Target, lipid A deacylase from Comamonas: MTHIRHWLALACLAGCAPLLAQTTSSYQTPTMYLQAGAGEDSSQALVLGVTLPWKSWSWPLGGGLVRGHWDLYAGAWSGRDLAQDRFHTAVIGAGPSLRWRGQQGASPWFLEAGTGLMVSHKHFYASDERMATRWNFASHIGLGMNWGPRQEHELSLRLQHASNASAKKPNPGVNFLLLRYAHAF

Starting nanobody (both chains numbered sequentially): QVQLQESGGGLEQAGDSLRLSCAASGLFSFLLNSGWFRQAPGKEREFVAYIKPFSGRTYYTNSVKGRFTISRDNAKNTVYLQMNSLKPEDTAVYYCARSLFSKPLKTEENVAYWGQGTQVTVSS

The predicted pose of the binder on its target:
């Protein structure tokens, strides 16, 4: 009859181990992500990416903690040209992001701001104009949360602006509202 | 849900000016294109003007360019249509409209929310 007690004890220990693991290294793990959304003038975006955290940098701010990461992605944007025909372009991009979390960095909720450079193989269109360059700065702000036993799941809502900062005109810029799911690996 | 409340219609003489207002209430109304359509007697409802929520870029049908100006007061969540140099052909019921920011507010298919309409009559 002792063998049933050992089974119950093993089940308890197995049930407790994931909770202990989640208290280590949270939020400092690379992620892979899928990001999709809609932009102005029937624009659409779908990208895959990775985030690579900065290990040695942090900045205390307002009872929370700011940390940084590199963001790297590839995918497609879709929009309508001047003739109102739908077109697609490949995009790639990279840049730094800063993420603030309350509770001294322990909060599952975060605010993020970031910027970077992106390149498309076609000129994009926005506001009835052809954007003058196939390279653009892409900057964003975002709000998100993590969950799971190791905080491995991430969901965020993001507002992104892309333009060449008037380096060449026309430069109407394009805004996207994006949803990102990221998973730590 | 977004609710729209229009005001400012009336009777004017050709060459005069009139300003329409449309106040919006409801969650996430700041994510909407804001604009106006109009329907003259015996005609189909047509696009007049709209303004984008983020950039503030404006669009006008050709017949009102240079005479009408659309603007937005974000603090009051209100959009205005300033109609200058009115013509008898501007006589119509004017409808406030909203669409999701990703859907250009140039066609009725894209409209998510309509106002009740306000009559504008321009005598010669």
């Amino acid at each position: 009859m002792t063998h049933i007690r050992h089974w119950l004890a093993l089940a308890c220990l197995a049930g407790c181990a994931p909770l202990l693991a989640q208290t280590t290294s949270s939020y400092q793990t690379p992620t892979m992500y899928l990001q999709a959304g809609a932009g102005e003038d029937s624009s659409q975006a779908l990208v895959l990416g990775v985030t690579l955290p900065w290990k040695s940098w942090s900045w205390p701010l307002g009872g929370g903690l700011v940390r940084g990461h590199w963001d790297l992605y590839a995918g497609a944007w879709s929009g309508r040209d001047l003739a109102q025909d739908r077109f697609h372009t490949a995009v790639i991009g990279a840049g730094p992001s800063l993420r603030w979390r309350g509770q001294q960095g322990a909060s599952p909720w975060f605010l993020e701001a970031g910027t970077g450079l992106m390149v498309s193989h076609k000129h994009f269109y926005a506001s009835d104009e052809r954007m003058a360059t196939r390279w653009n700065f892409a900057s964003h702000i975002g709000l998100g949360m993590n969950w799971g036993p190791r905080q491995e799941h991430e969901l965020s809502l993001r507002l992104q602006h892309a333009s060449n900062a008037s380096a060449k005109k026309p430069n109407p810029g394009v805004n996207f509202l994006l949803l990102r799911y990221a998973h730590a690996f | 849900q977004v609710q729209l409340q229009e005001s400012g219609g009336g009777l004017e003489q050709a060459g005069d000016s009139l300003r329409l207002s449309c106040a919006a209430s409801g969650l996430f109304s700041f994510l909407l294109n804001s604009g106006w359509f109009r329907q003259a007697p015996g005609k189909e409802r047509e696009f007049v003007a709209y303004i984008k929520p983020f950039s503030g870029r404006t669009y006008y049908t050709n017949s009102v360019k240079g005479r009408f100006t659309i603007s937005r007061d974000n603090a009051k969540n209100t959009v205005y249509l300033q109609m200058n140099s009115l013509k008898p052909e501007d006589t119509a019921v004017y409808y406030c409209a909203r669409s999701l920011f990703s859907k250009p507010l140039k066609t009725e298919e894209n409209v998510a929310y309509w106002g009740q309409g306000t009559q504008v009559t321009v005598s010669s």

Every structure and binding outcome described here was predicted by computation, and none was measured.

Mutant 1 carried F101M and S102Q. Relative to the starting sequence, its predicted affinity was sharply lowered. In CDR3, F101 had packed against target G39, E40 and L177. M101 kept G39 and E40 and added a backbone hydrogen bond to target D41, but lost L177. Q102 still paired with the backbone of target S42. A flexible methionine may have covered this strand surface less well than a flat ring.

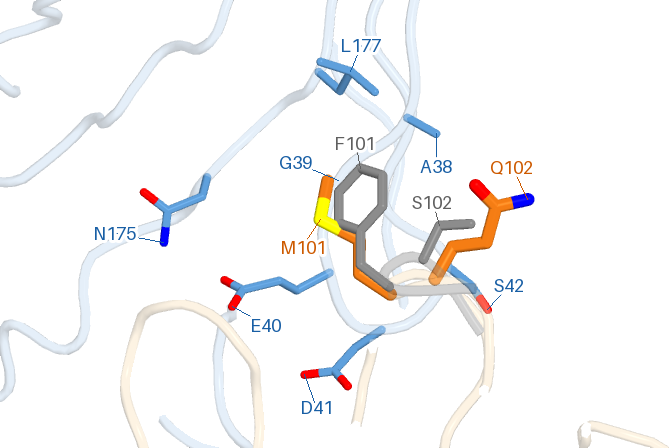
F101M and S102Q near target G39, E40, S42 and L177, with old side chains gray, new ones orange and target residues blue. Each close-up shows one of several predicted models, with close polar atoms joined by dashes; the discussion ignores those that don't recur across predictions.

Mutant 2, F54M with P104R, read as a probable gain in affinity. In CDR2, M54 kept the packing on target L159 and also reached N175. R104 lay against target D41, as proline had, and added a salt bridge to D128, plausibly suiting these acidic loops. Binder L31 also gained packing on target L177, and binder K52 a salt bridge to target E40. This became the parent sequence.

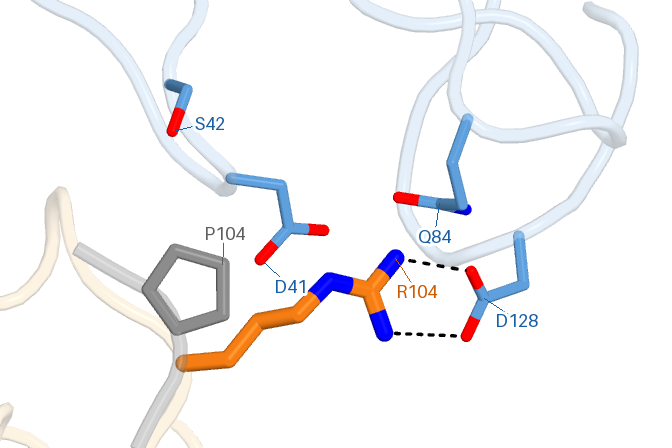
P104R beside target D41, Q84 and D128.

For mutant 3, K52N with Y59N, the prediction was much weaker affinity. K52 had formed salt bridges with target E40 and D41 and a hydrogen bond to S127, whereas the shorter, neutral N52 only hydrogen-bonded and packed with E40. Position 59 made marginal contact with either side chain, so losing the positive charge seemed the likelier cause.

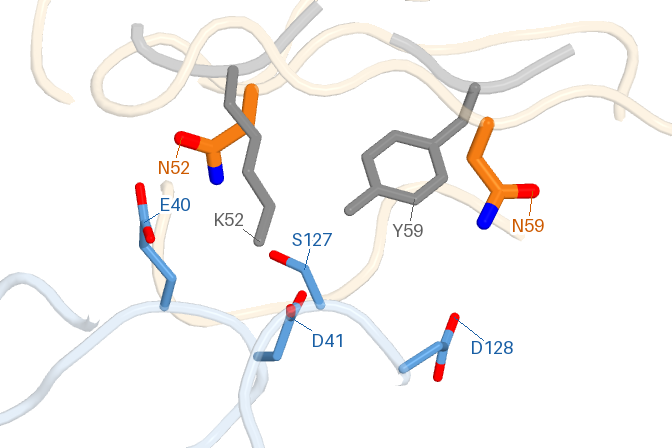
K52N and Y59N near target E40, D41, S127 and D128.

With L31Y and S55A made in mutant 4, modelled binding was severely compromised. L31, in CDR1, had packed on target L177, while S55 had only grazed target E40. The mutant could not be placed reliably, so no new contacts were available to explain the loss.

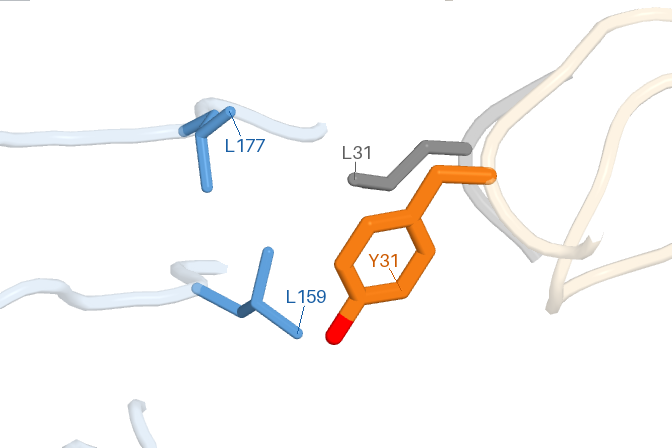
L31Y near target L159 and L177.

S55D and R57K yielded mutant 5, predicted to grip the target far less firmly than the parent sequence. D55 put a negative charge close to target E40, and binder K52 lost its salt bridge to that residue, which suggested electrostatic interference. K57 preserved the arginine's salt bridge to target E129 and hydrogen-bonded to the S127 backbone, but gave up packing on P172.

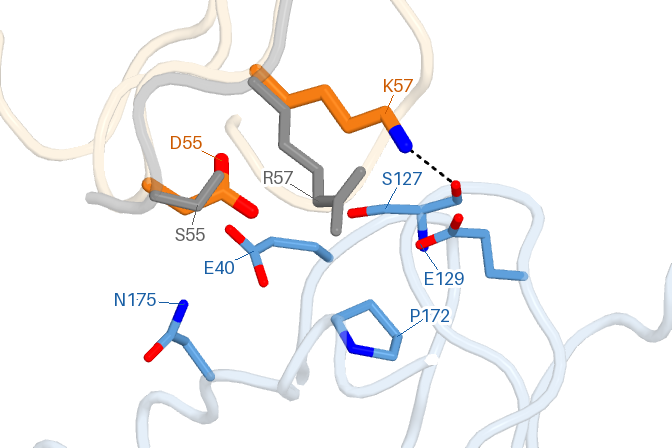
R57K and S55D near target E40, S127, E129 and P172.

Mutant 6 combined Y59R and R104D, and its computed affinity fell steeply. R59 turned a marginal contact into a salt bridge with target D128 and a hydrogen bond to the S127 backbone. D104, however, abandoned target D41 and D128, as might be expected of an acid facing acids. Binder K52 also lost target E40, and binder M54 lost target L159. Moving the arginine to position 59 apparently did not compensate.

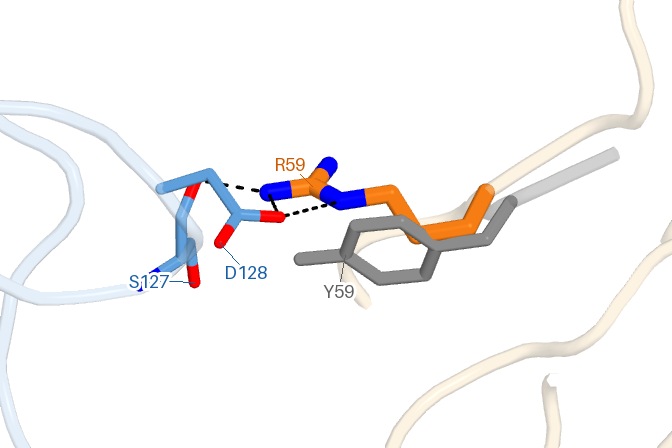
Y59R beside target S127 and D128.

The reading for mutant 7, with K52M, T58K and S102L, was a probable large loss in affinity. No dependable binding arrangement emerged. Methionine could not replace the salt bridges from K52 to target E40 and D41, and leucine added bulk where the binder backbone had paired with target S42. Either might have mattered, while T58 had made no persistent contact.

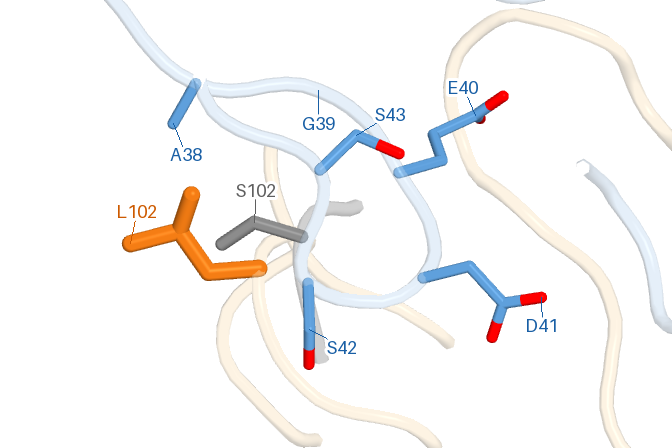
S102L beside the target stretch from A38 to S43.

In mutant 8, L31F, R57N and F101R greatly weakened predicted affinity. They changed both residues that had packed on target L177, L31 and F101, and removed the charge that had paired with target E129. The model settled on no trustworthy placement, leaving the individual effects unresolved.

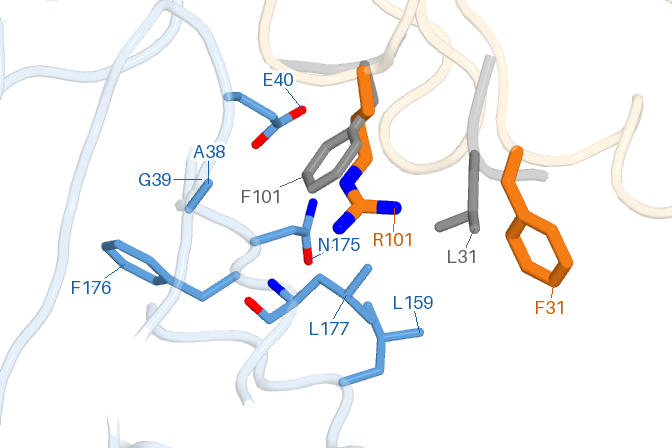
F101R and L31F near target G39, E40 and L177, with the mutant laid onto the parent's pose.

When M54H and R57V were made in mutant 9, predicted binding suffered. M54 had packed on target L159 and N175, but the more polar H54 only brushed N175. V57 still lay against target S127 but lost the E129 salt bridge and the P172 packing, presumably for lack of charge and reach. The salt bridge from binder K52 to target E40 also disappeared.

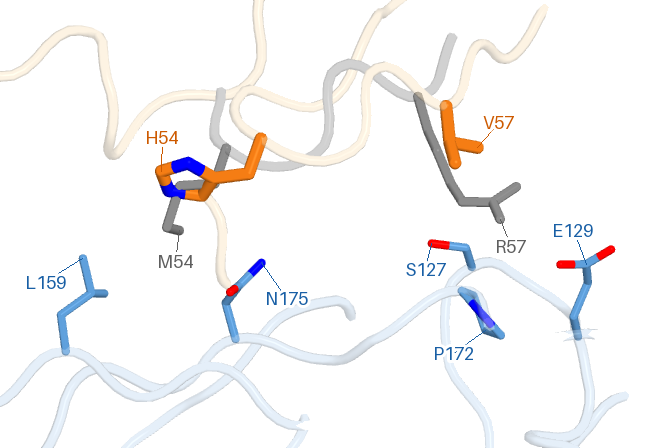
R57V and M54H near target S127, E129, L159, P172 and N175.

L32Y and L100F gave mutant 10, which was predicted to hold the target more firmly than the parent sequence. Position 32 made no lasting target contact before or after, and F100, in CDR3, gained only a faint touch on target L177. Binder L31 actually lost its packing on that leucine, and binder R57 lost target P172. The contacts did not explain the gain, although the larger rings might have helped shape the binder's loops. Both substitutions entered the parent sequence.

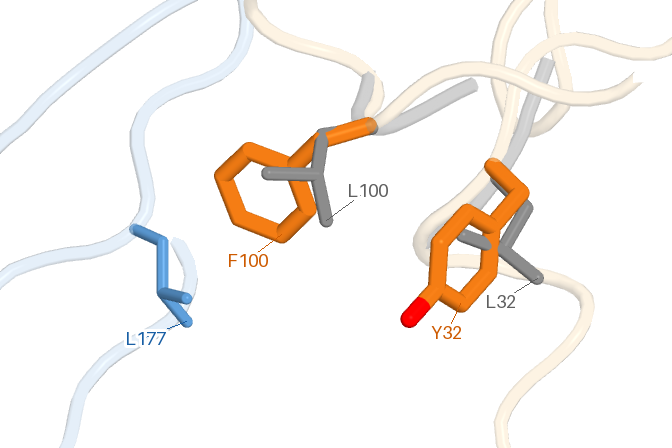
L100F beside target L177.

Mutant 11 carried K52F and S55D, and modelled affinity was lowered by a wide margin. F52 packed on target E40 and N175 in place of the lysine's salt bridges and hydrogen bond. D55 hydrogen-bonded to target N175, and binder R57 switched its salt bridge from target E129 to E40. These new contacts apparently could not make up for a lysine placed between two acids.

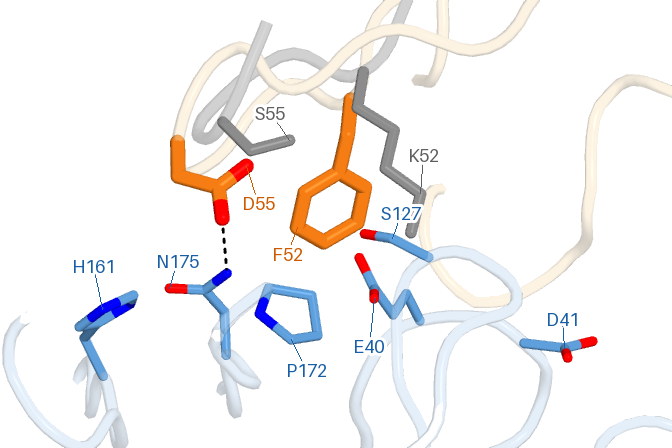
K52F and S55D near target E40, D41, S127 and N175.

Mutant 12, with S55N, F101Y and S102T, came out as a likely gain in affinity. Where serine had grazed target E40, N55 hydrogen-bonded to S127 and the P172 backbone. Y101 kept a ring on target G39 and E40, exchanged packing on L177 for N175, and hydrogen-bonded to the backbone of N175 and L177, presumably through its hydroxyl. T102 retained the backbone pairing with target D41 and S42 and, with its extra methyl group, packed on A38 and G39.

Binder Y59 also gained a hydrogen bond to the target S127 backbone. Binder K52 lost target E40 and binder M54 lost target L159, so neither contact appeared essential. All three substitutions were carried into the parent sequence, their separate contributions unknown.

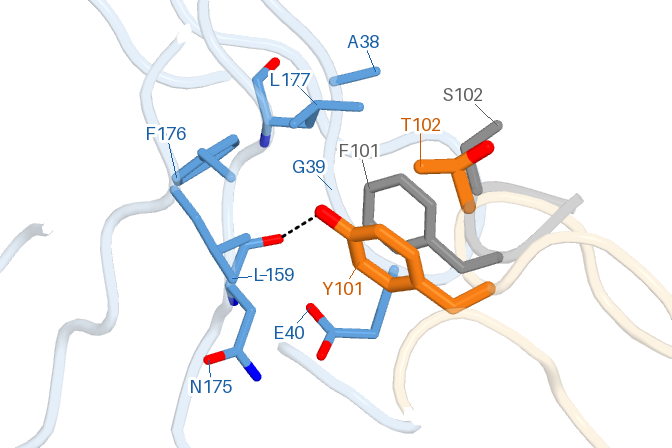
F101Y and S102T near target A38, G39, E40, N175 and L177.

In mutant 13, Y59F and Y101S left predicted affinity far weaker, with no convincing placement on the target. Phenylalanine lacked the hydroxyl that had probably bonded to the target S127 backbone. Serine at 101 had a hydroxyl but seemed too short to reach target N175 and L177, and had no ring to lay over G39 and E40.

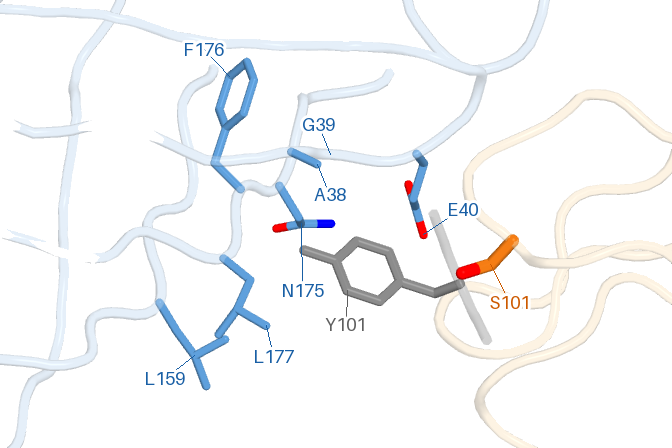
Y101S near target G39, E40, N175 and L177.

With T102S and E108P in mutant 14, computed binding was badly compromised. S102 kept the backbone pairing with target S42 but lost that with D41, along with the packing on A38 and G39. Binder N55 and R57 both lost target P172. The threonine methyl may have helped seat the loop, but proline at 108, though it made no steady target contact, could also have distorted CDR3.

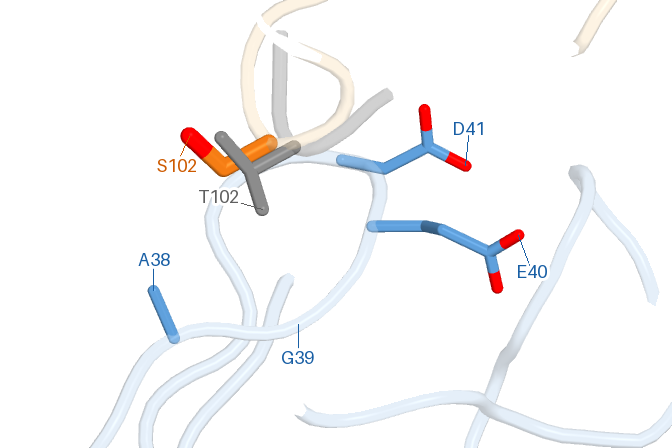
T102S beside target A38, G39, E40 and D41.

Y50S, T102V and R104N produced mutant 15, expected to grip much less firmly than the parent sequence. R104 had by then formed salt bridges with target D41 and D128 and a hydrogen bond to Q84, whereas N104 merely skimmed D41. V102 kept the backbone pairing and the packing on target A38 but lost G39, and S50 gave up a faint touch on target D41. Binder K106 picked up target D128, yet the missing arginine still seemed the largest cost.

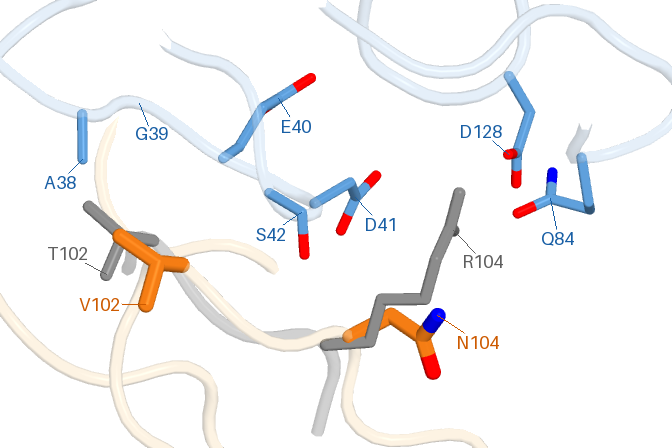
T102V and R104N near target A38, G39, D41, Q84 and D128.

Mutant 16 paired M54T with Y101Q. Its predicted affinity dropped far below that of the parent sequence, and its position on the target was uncertain. Both original residues had packed on target N175. Threonine offered less reach, and glutamine, though able to hydrogen-bond, lacked the flat face that tyrosine had probably relied on.

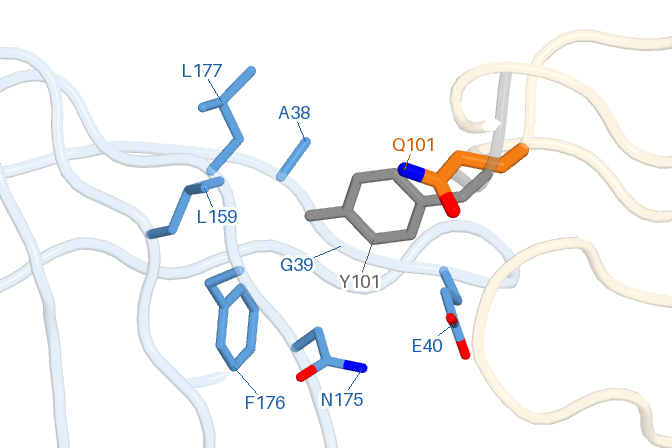
Y101Q near target G39, E40, N175 and L177.

For mutant 17, with N55S, R57K and Y101V, the reading was a probable steep loss in affinity. S55 kept only glancing contact with target S127 and P172. K57 engaged S127 but lost E129 and P172. V101 packed on target E40 and bonded to the D41 backbone, yet no longer reached G39, N175 or L177. Binder M54 and F100 also lost their packing, suggesting that the smaller side chains had loosened the whole interface.

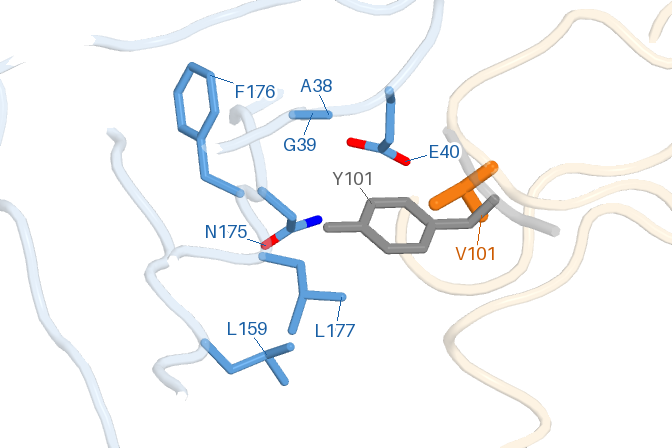
Y101V near target G39, E40, N175 and L177.

In mutant 18, Y50F, Y59T and R104E weakened predicted affinity. E104 still packed on target D41 but brought a negative charge close to D41 and D128, probably replacing attraction with repulsion. T59 lost the hydrogen bond to the target S127 backbone, and F50 lost a marginal contact with target D41. The parent sequence was retained.

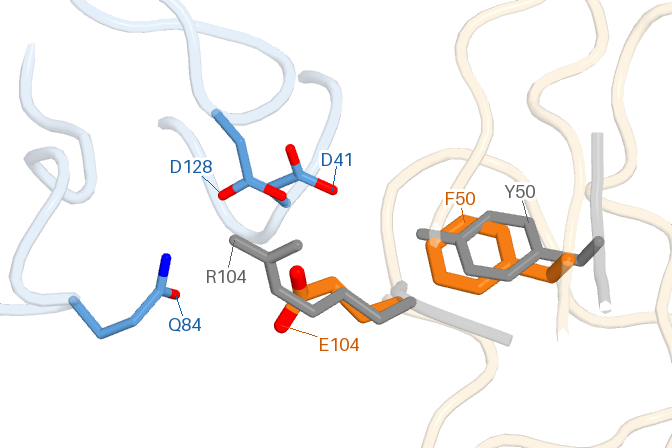
R104E and Y50F near target D41, Q84 and D128.

The best design overall was mutant 12, carrying L32Y, F54M, S55N, L100F, F101Y, S102T and P104R. It had a confidently modelled interface and was predicted to bind far better than the starting nanobody.

Final sequence: QVQLQESGGGLEQAGDSLRLSCAASGLFSFLYNSGWFRQAPGKEREFVAYIKPMNGRTYYTNSVKGRFTISRDNAKNTVYLQMNSLKPEDTAVYYCARSFYTKRLKTEENVAYWGQGTQVTVSS

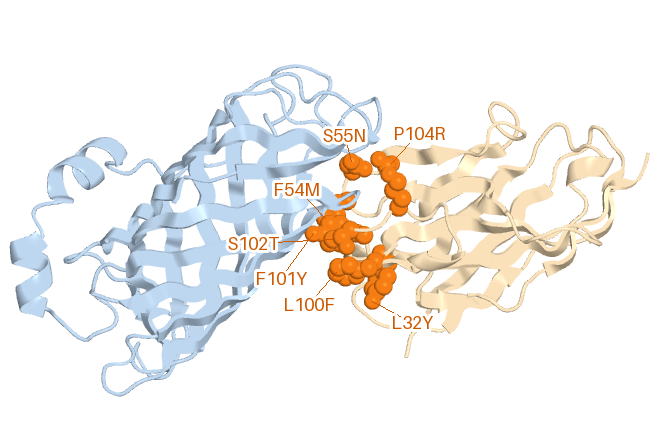
The final complex, with the target pale blue, the binder pale orange and side chains that differ from the start as orange spheres.

No substitution was tested alone, so the preferences at each position remained inferences. On the target's acidic loops, the predictions favored long, positive binder side chains: K52 facing D41 and S127, R57 facing E129 and P172, and R104 reaching D41, D128 and Q84. Binder N55 and Y59 supplied neutral hydrogen-bonding groups around target S127 and P172.

On the strands, the predictions favored tyrosine at binder 101, with its ring over target G39 and E40 and hydrogen bonds to the backbone of N175 and L177. Beside it they favored a compact threonine at 102, packing on target A38 and G39 while pairing with the D41 and S42 backbone. Nonpolar binder M54 and F100 covered target N175 and L177, respectively.

Predicted binding was poorer in every mutant that placed an acid at binder 55 or 104, removed the charge at 52, replaced the arginine at 57 (even with lysine), or took the aromatic ring from 59 or 101. New contacts elsewhere did not offset those losses.